Designing a minibinder against a bacterial HU protein

A phenylalanine on a strand of the target, a bacterial HU family DNA-binding protein, lies against four side chains of the starting design, an 88-residue minibinder with three helices. All structures and outcomes here are computed rather than measured, with changes in binding reflecting how a structure prediction model rates each variant's interface.

Target: MTSKHLIECVAVKVGLTRKAAEEAVKATFSIMAEALAAKEEVTIANFGKFAVKTRAARTTRNPATGAIIESPEKDVVKFKASKVLLDSAN

Starting design: MDEDEIELILLAAFAAKFLLRMVEEAEKKDEDEVEDLMETAEEAFEIFEKFLRKMLKSADGEDRELVKAALEINQEAMEEVKRKKEKS

That phenylalanine is target Phe47. Every replacement is in the binder, and each variant is built on and compared with the baseline, the best design so far. Replacements carry forward only when their variant becomes the baseline.

How does p.Glu43Thr/p.Ile73Trp compare with the starting design?

Result: It is predicted to be neutral. On helix 3, Trp73 keeps isoleucine's contact with target Thr2, hydrogen-bonds to its backbone and reaches Ser3 and Leu6, without evident benefit. Position 43 contributes little either way.

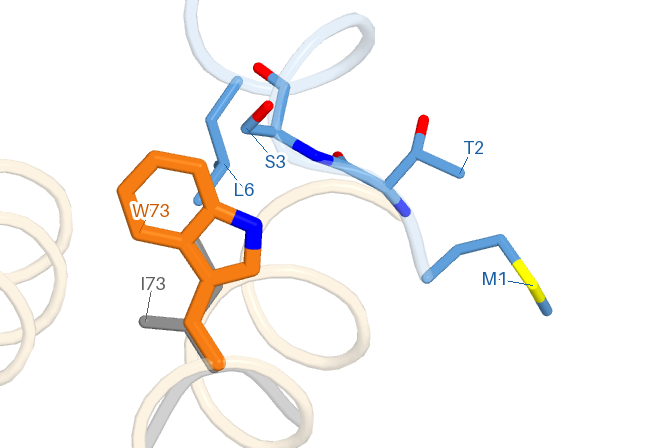
Binder p.Ile73Trp near target Thr2, Ser3 and Leu6, with the old side chain gray, the new one orange and target residues blue. Throughout, dashed lines are the polar contacts of just the one model drawn; the discussion ignores those that don't recur across predictions.

What follows from p.Ala15Leu/p.Arg21His/p.Asp32Val/p.Leu66Met?

Result: The variant ranks lower. Leu15 on helix 1 adds target Ile44 and Phe50 to alanine's Phe47 contact, but His21 only retains Phe29, Val32 loses a backbone hydrogen bond to Lys74, and Met66 leaves Cys9. These losses may outweigh the extra packing.

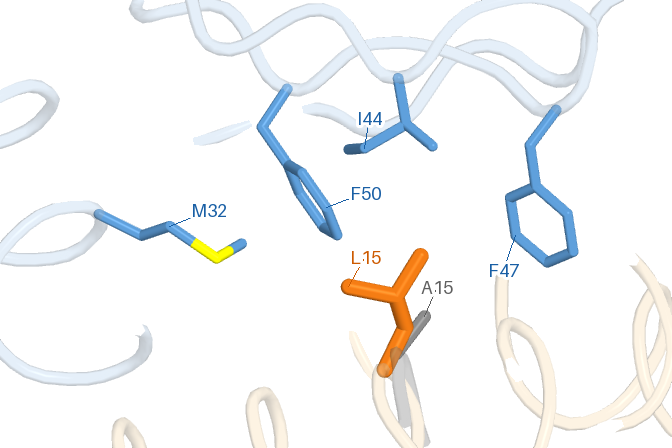
Binder p.Ala15Leu beside target Ile44, Phe47 and Phe50.

What does p.Asp2Ser/p.Ala15Met/p.Lys17Met/p.Glu24Arg do?

Result: It is expected to be a stronger binder and becomes the baseline. Met15 reaches beyond target Phe47 to Met32, Ile44 and Phe50, plausibly filling a hydrophobic hollow that alanine leaves open. Met17, also on helix 1, keeps lysine's packing against target Ser3 and Phe29 without the hydrogen bond. Positions 2 and 24 make no lasting contact, though no replacement is isolated.

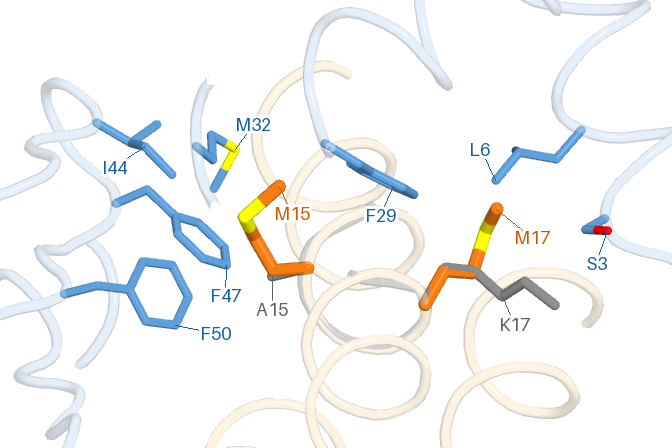
Binder p.Ala15Met/p.Lys17Met with target Ser3, Phe29, Met32, Ile44, Phe47 and Phe50.

How does p.Phe18Tyr/p.Glu72Asp fare?

Result: It ranks far lower. Phe18 on helix 1 nestles among target Phe29, Met32, Ala33, Leu36 and Phe50. Tyrosine hydrogen-bonds to the Ala33 backbone but loses Phe50, suggesting that its hydroxyl fits this nonpolar pocket poorly. The shorter Asp72 also loses a hydrogen bond to target Met1.

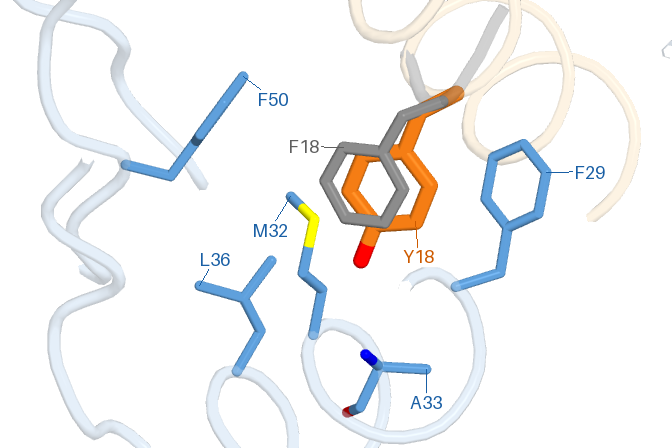
Binder p.Phe18Tyr among target Phe29, Met32, Ala33, Leu36 and Phe50.

What is the effect of p.Leu8Met/p.Met22Gln/p.Glu72Ala?

Result: The ranking hardly moves. On helix 1, Met8 keeps target Phe47 and adds Val84 and Leu85, while Gln22 gives up Leu36 and Val77. Ala72 loses target Met1 too, which makes Tyr18 the likelier cause of the previous drop.

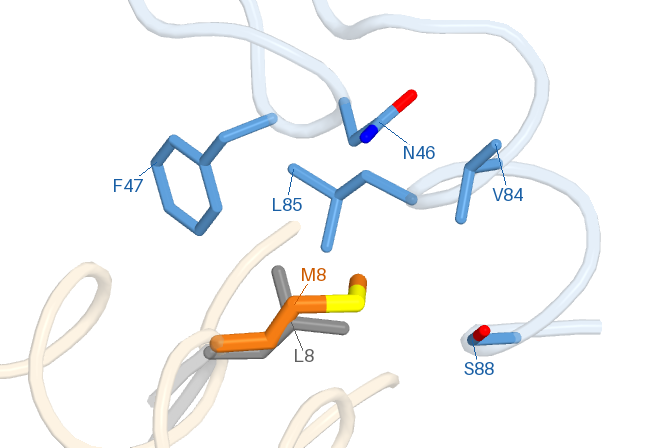
Binder p.Leu8Met near target Phe47, Val84 and Leu85.

Where does p.Thr40Glu/p.Ile73Thr rank?

Result: It is about level with the baseline. On helix 2, Glu40 trades threonine's hydrogen bond to the target Val77 backbone for one to the Phe79 backbone, and forms a salt bridge with Lys78. Thr73 keeps target Ser3 and Leu6, adding a hydrogen bond to Ser3.

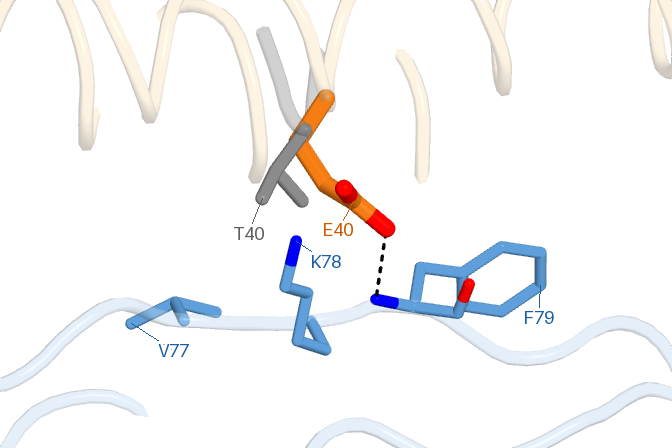
Binder p.Thr40Glu beside target Val77, Lys78 and Phe79.

What happens with p.Met15Tyr/p.Phe18Leu/p.Lys50Ala/p.Phe51Glu?

Result: It is far less likely to bind, by the model, which cannot place it reliably. Met15 and Phe18 occupy the hydrophobic center in the baseline, and Phe51 on helix 2 covers target Leu85, Ser88 and Ala89. Reshaping the first two and charging the third could each hurt.

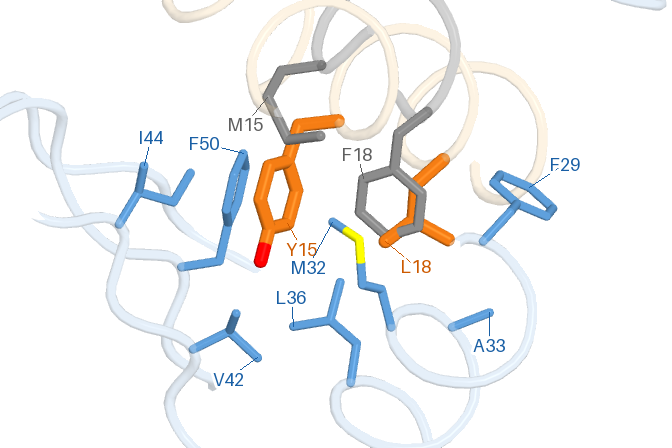
Binder p.Met15Tyr/p.Phe18Leu with target Phe29, Met32, Leu36, Ile44 and Phe50.

How does the model judge p.Met17Tyr/p.Phe51Leu?

Result: The pair is predicted to be deleterious. Tyr17 adds target Thr2 to Ser3 and Phe29, and Leu51 keeps phenylalanine's partners, so these contacts do not explain the drop. A slight repositioning may, since binder Leu8 loses target Phe47 and binder Leu-free contacts shift along helix 1.

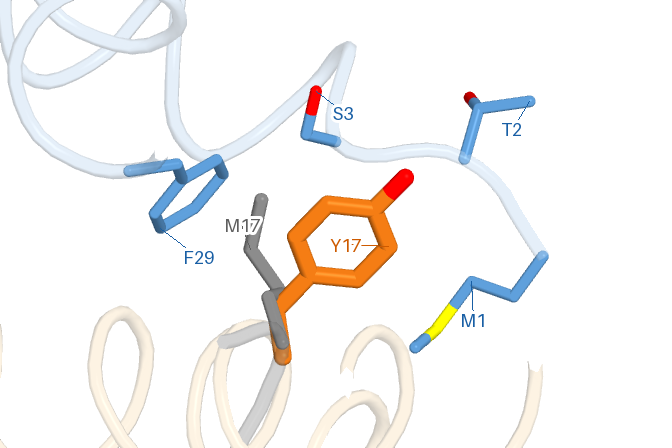
Binder p.Met17Tyr near target Thr2, Ser3 and Phe29.

Does p.Asp32Glu/p.Glu35Leu/p.Glu65Tyr change the prediction?

Result: The ranking is essentially unchanged. In a binder loop, Glu32 turns a glancing contact with target Lys74 into a backbone hydrogen bond. Leu35 stays clear of the target and Tyr65 only grazes its Met1, so these positions appear peripheral.

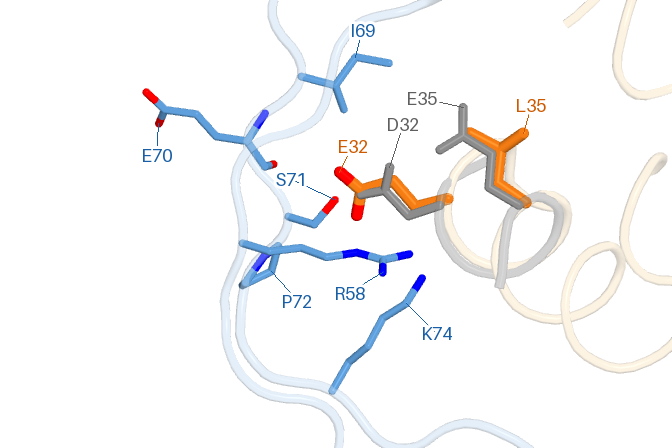
Binder p.Asp32Glu/p.Glu35Leu with target Arg58, Pro72 and Lys74.

What comes of p.Leu19Asn/p.Arg21Ser/p.Met22Glu/p.Glu65Lys?

Result: It is expected to be a much weaker binder, with no dependable binding arrangement. In the baseline, Leu19 touches target Phe50, Arg21 meets Phe29 and Ser30, and Met22 meets Leu36 and Val77. Making this stretch of helix 1 so polar probably spoils its fit to a hydrophobic surface.

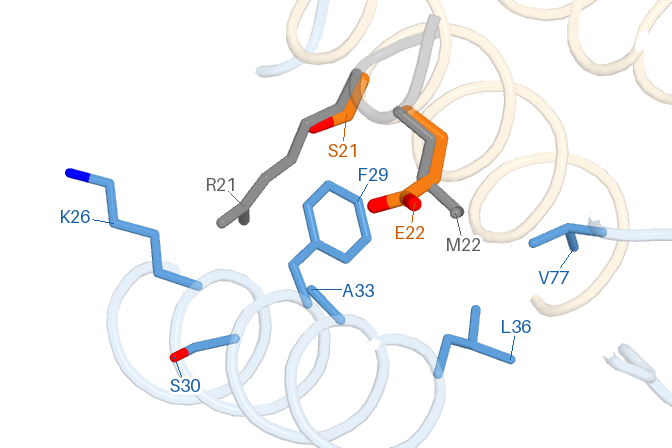
Binder p.Arg21Ser/p.Met22Glu near target Phe29, Ser30, Leu36 and Val77.

How does p.Ala13Gly/p.Phe14Leu/p.Ile73Val perform?

Result: It ranks higher and becomes the baseline. Leu14 keeps target Leu6, Val10 and Val25 but releases Phe29, Val73 exchanges Ser3 for Thr2, and Gly13 still just brushes Leu6. The smaller side chains may let helix 3 settle closer, as binder Leu66, Ala69 and Glu76 gain contacts with target Cys9, His5 and Thr2, respectively.

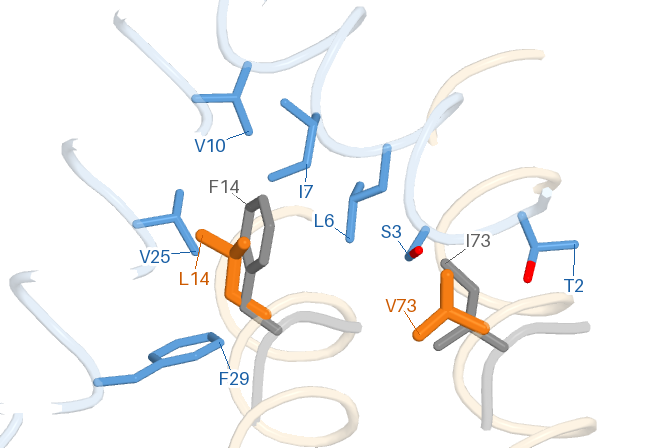
Binder p.Phe14Leu/p.Ile73Val with target Thr2, Leu6, Val10, Val25 and Phe29.

What is predicted for p.Leu8Glu/p.Leu14Ala/p.Glu76Asp?

Result: The replacements are predicted to destabilize the complex. Charged Glu8 only skims target Phe47, and Ala14 touches Phe29 in place of Leu6, Val10 and Val25. Asp76 retains the hydrogen bond to target Thr2, so lost hydrophobic packing is the likelier explanation.

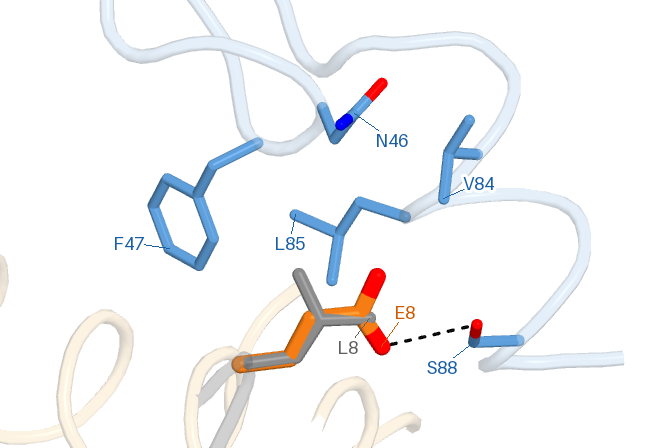
Binder p.Leu8Glu near target Phe47, Val84 and Leu85.

How does p.Ile9Thr/p.Leu19Met/p.Glu62Lys/p.Gln75Arg compare?

Result: The prediction is neutral. Met19 rests on target Phe50 as leucine does, preserving the nonpolar contact. The other three positions have no persistent partner on the target before or after.

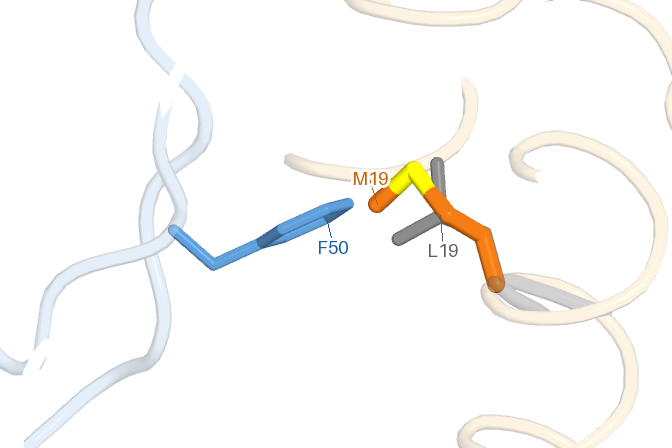
Binder p.Leu19Met beside target Phe50.

What does the model make of p.Phe18Trp/p.Asp32Gly/p.Lys50Leu/p.Phe51Gln?

Result: It ranks far below the baseline. Trp18 hydrogen-bonds to the target Phe29 backbone but loses Ala33, and may be too bulky for the pocket. Polar Gln51 keeps only target Leu85, and nearby binder Lys54 loses its hydrogen bond to target Asn90. Gly32 gains a backbone hydrogen bond to target Lys74, and Leu50 has no steady contact.

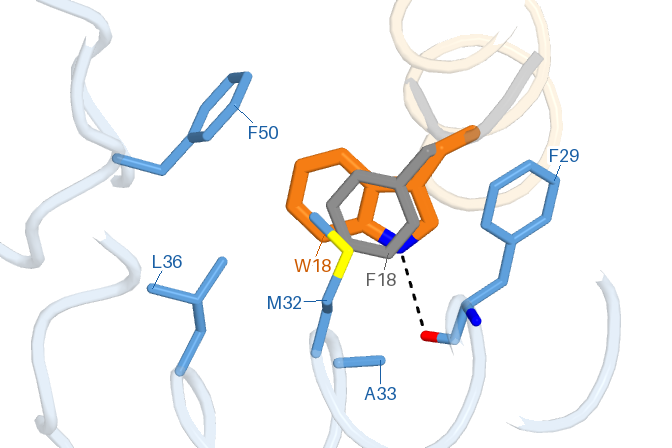
Binder p.Phe18Trp among target Phe29, Met32, Ala33, Leu36 and Phe50.

What is the outcome for p.Leu8Tyr/p.Thr40Met/p.Met55Asn?

Result: Binding is less likely, by the model. Tyr8 leaves target Phe47 for Asn46 and Val84. Met40 adds packing on target Phe79, but lacks the backbone hydrogen bond that threonine and glutamate each provide. Either could matter, while position 55 loses only a faint contact.

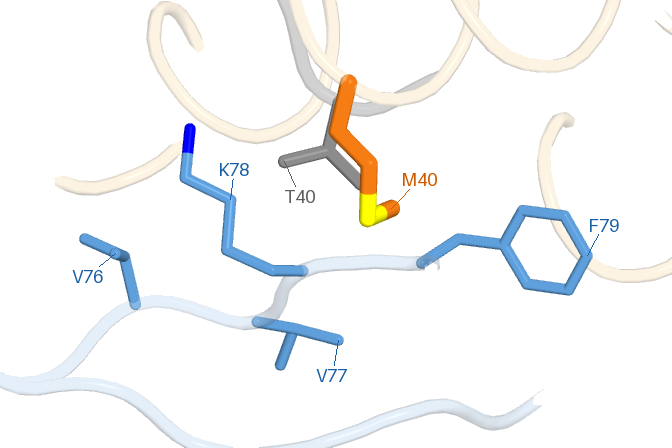
Binder p.Thr40Met beside target Val77, Lys78 and Phe79.

How does p.Arg21Tyr/p.Phe48Leu/p.Glu65Asn/p.Glu72Leu rank?

Result: It ranks lower. Tyr21 keeps target Phe29 but loses arginine's hydrogen bonds to Lys26 and Ser30. On helix 2, the smaller Leu48 retains target Phe47 but no longer reaches Phe79 or Leu85, possibly leaving a gap. Contacts at positions 65 and 72 are unchanged.

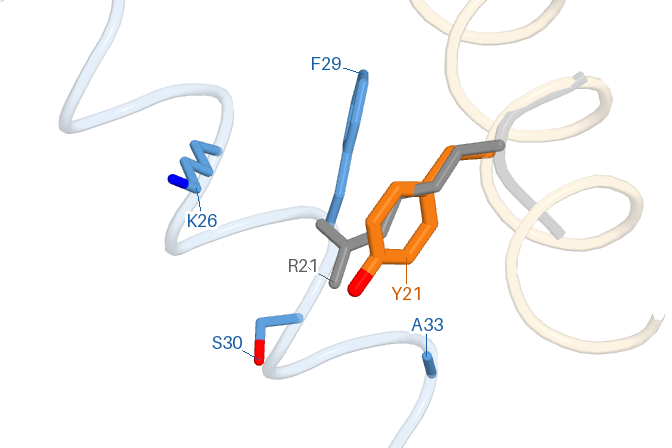
Binder p.Arg21Tyr near target Lys26, Phe29 and Ser30.

What does p.Leu8Met/p.Ile9Thr/p.Arg21Glu/p.Val34Ala bring?

Result: It is predicted to be neutral. Met8 again adds target Val84 and Leu85, while Glu21 loses all of arginine's contacts, and positions 9 and 34 have none. Arg21 thus looks dispensable, pointing toward Leu48 in the previous variant, although gains elsewhere could mask a cost.

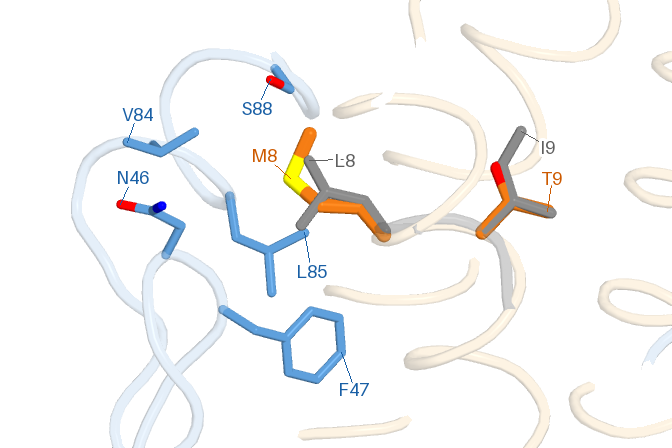
Binder p.Leu8Met/p.Ile9Thr with target Phe47, Val84 and Leu85.

How does p.Leu10Met/p.Lys84Arg fare?

Result: The pair is predicted to be beneficial and becomes the baseline. Leu10 on helix 1 only grazes the target, whereas the longer, flexible Met10 lies against its Val10, Lys13 and Val14. Position 84 stays away from the target, making methionine the probable contributor.

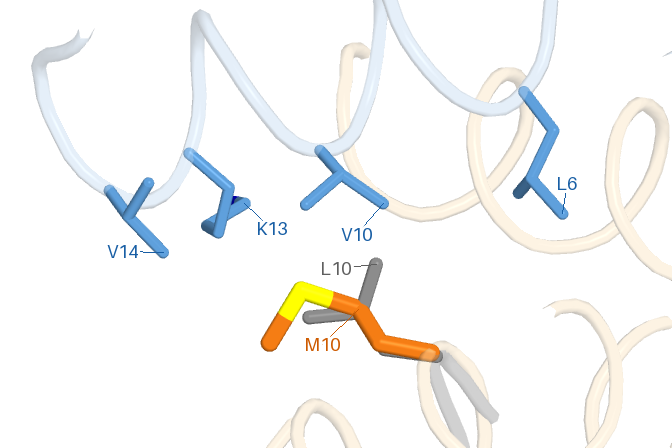
Binder p.Leu10Met beside target Val10, Lys13 and Val14.

What follows from p.Met10Ala/p.Met17Phe/p.Asp63Phe?

Result: It is expected to be a far weaker binder. Ala10 surrenders methionine's packing, Phe17 keeps target Ser3 and Phe29 but loses Ile7, and Phe63 on helix 3 removes a salt bridge with target Lys13. All three losses involve the target's N-terminal helix and may add up.

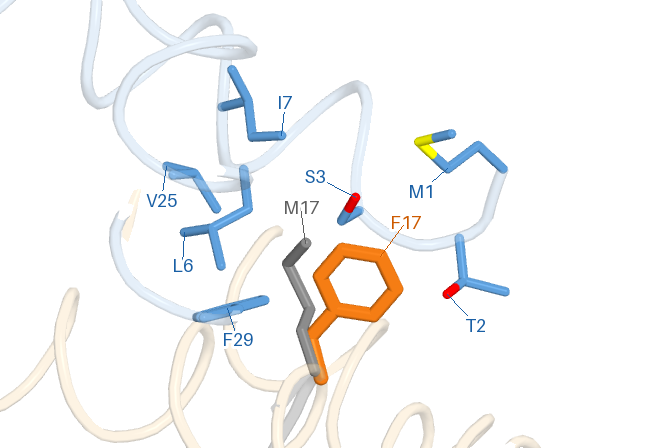
Binder p.Met17Phe near target Ser3, Ile7 and Phe29.

The best design is the p.Leu10Met/p.Lys84Arg variant, which also carries p.Asp2Ser/p.Ala15Met/p.Lys17Met/p.Glu24Arg and p.Ala13Gly/p.Phe14Leu/p.Ile73Val. It ranks far higher than the start, and its modelled interface is confident.

Final design: MSEDEIELIMLAGLMAMFLLRMVREAEKKDEDEVEDLMETAEEAFEIFEKFLRKMLKSADGEDRELVKAALEVNQEAMEEVKRRKEKS

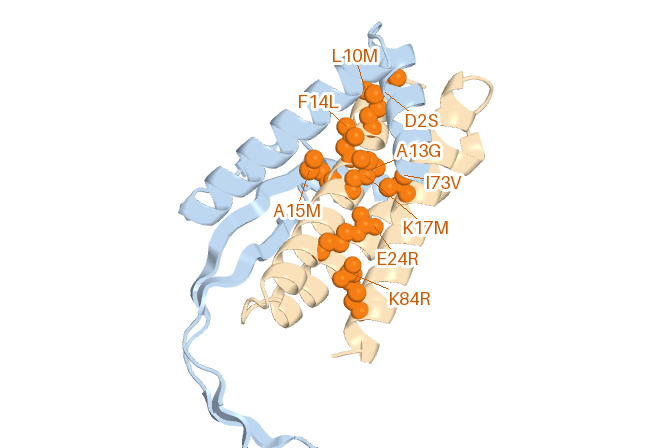
The final complex, with the target pale blue, the binder pale orange and side chains that differ from the start as orange spheres.

The predictions favor a closely fitted hydrophobic face, though replacements made in groups leave individual roles inferred. On binder helix 1, they favor Phe18 in the pocket between target Phe29 and Phe50, Met15 spanning Met32, Ile44, Phe47 and Phe50, and leucine or methionine at positions 8 and 19. Binder Met10, Leu14 and Met17 suit the target's N-terminal helices. On helix 2, Phe48 and Phe51 cover the target surface around Phe79 and Leu85, and position 40 appears to need a hydrogen bond to the neighboring strand. On helix 3, the best design has Asp63 paired with target Lys13, while position 73 accepts varied side chains.

The predictions argue against any tested substitute for binder Phe18 or Phe51, aromatic rings at 17, alanine at 10 or 14, and glutamate or tyrosine at 8. Extra contacts or hydrogen bonds at the rim seem to offer little when the hydrophobic center is disturbed.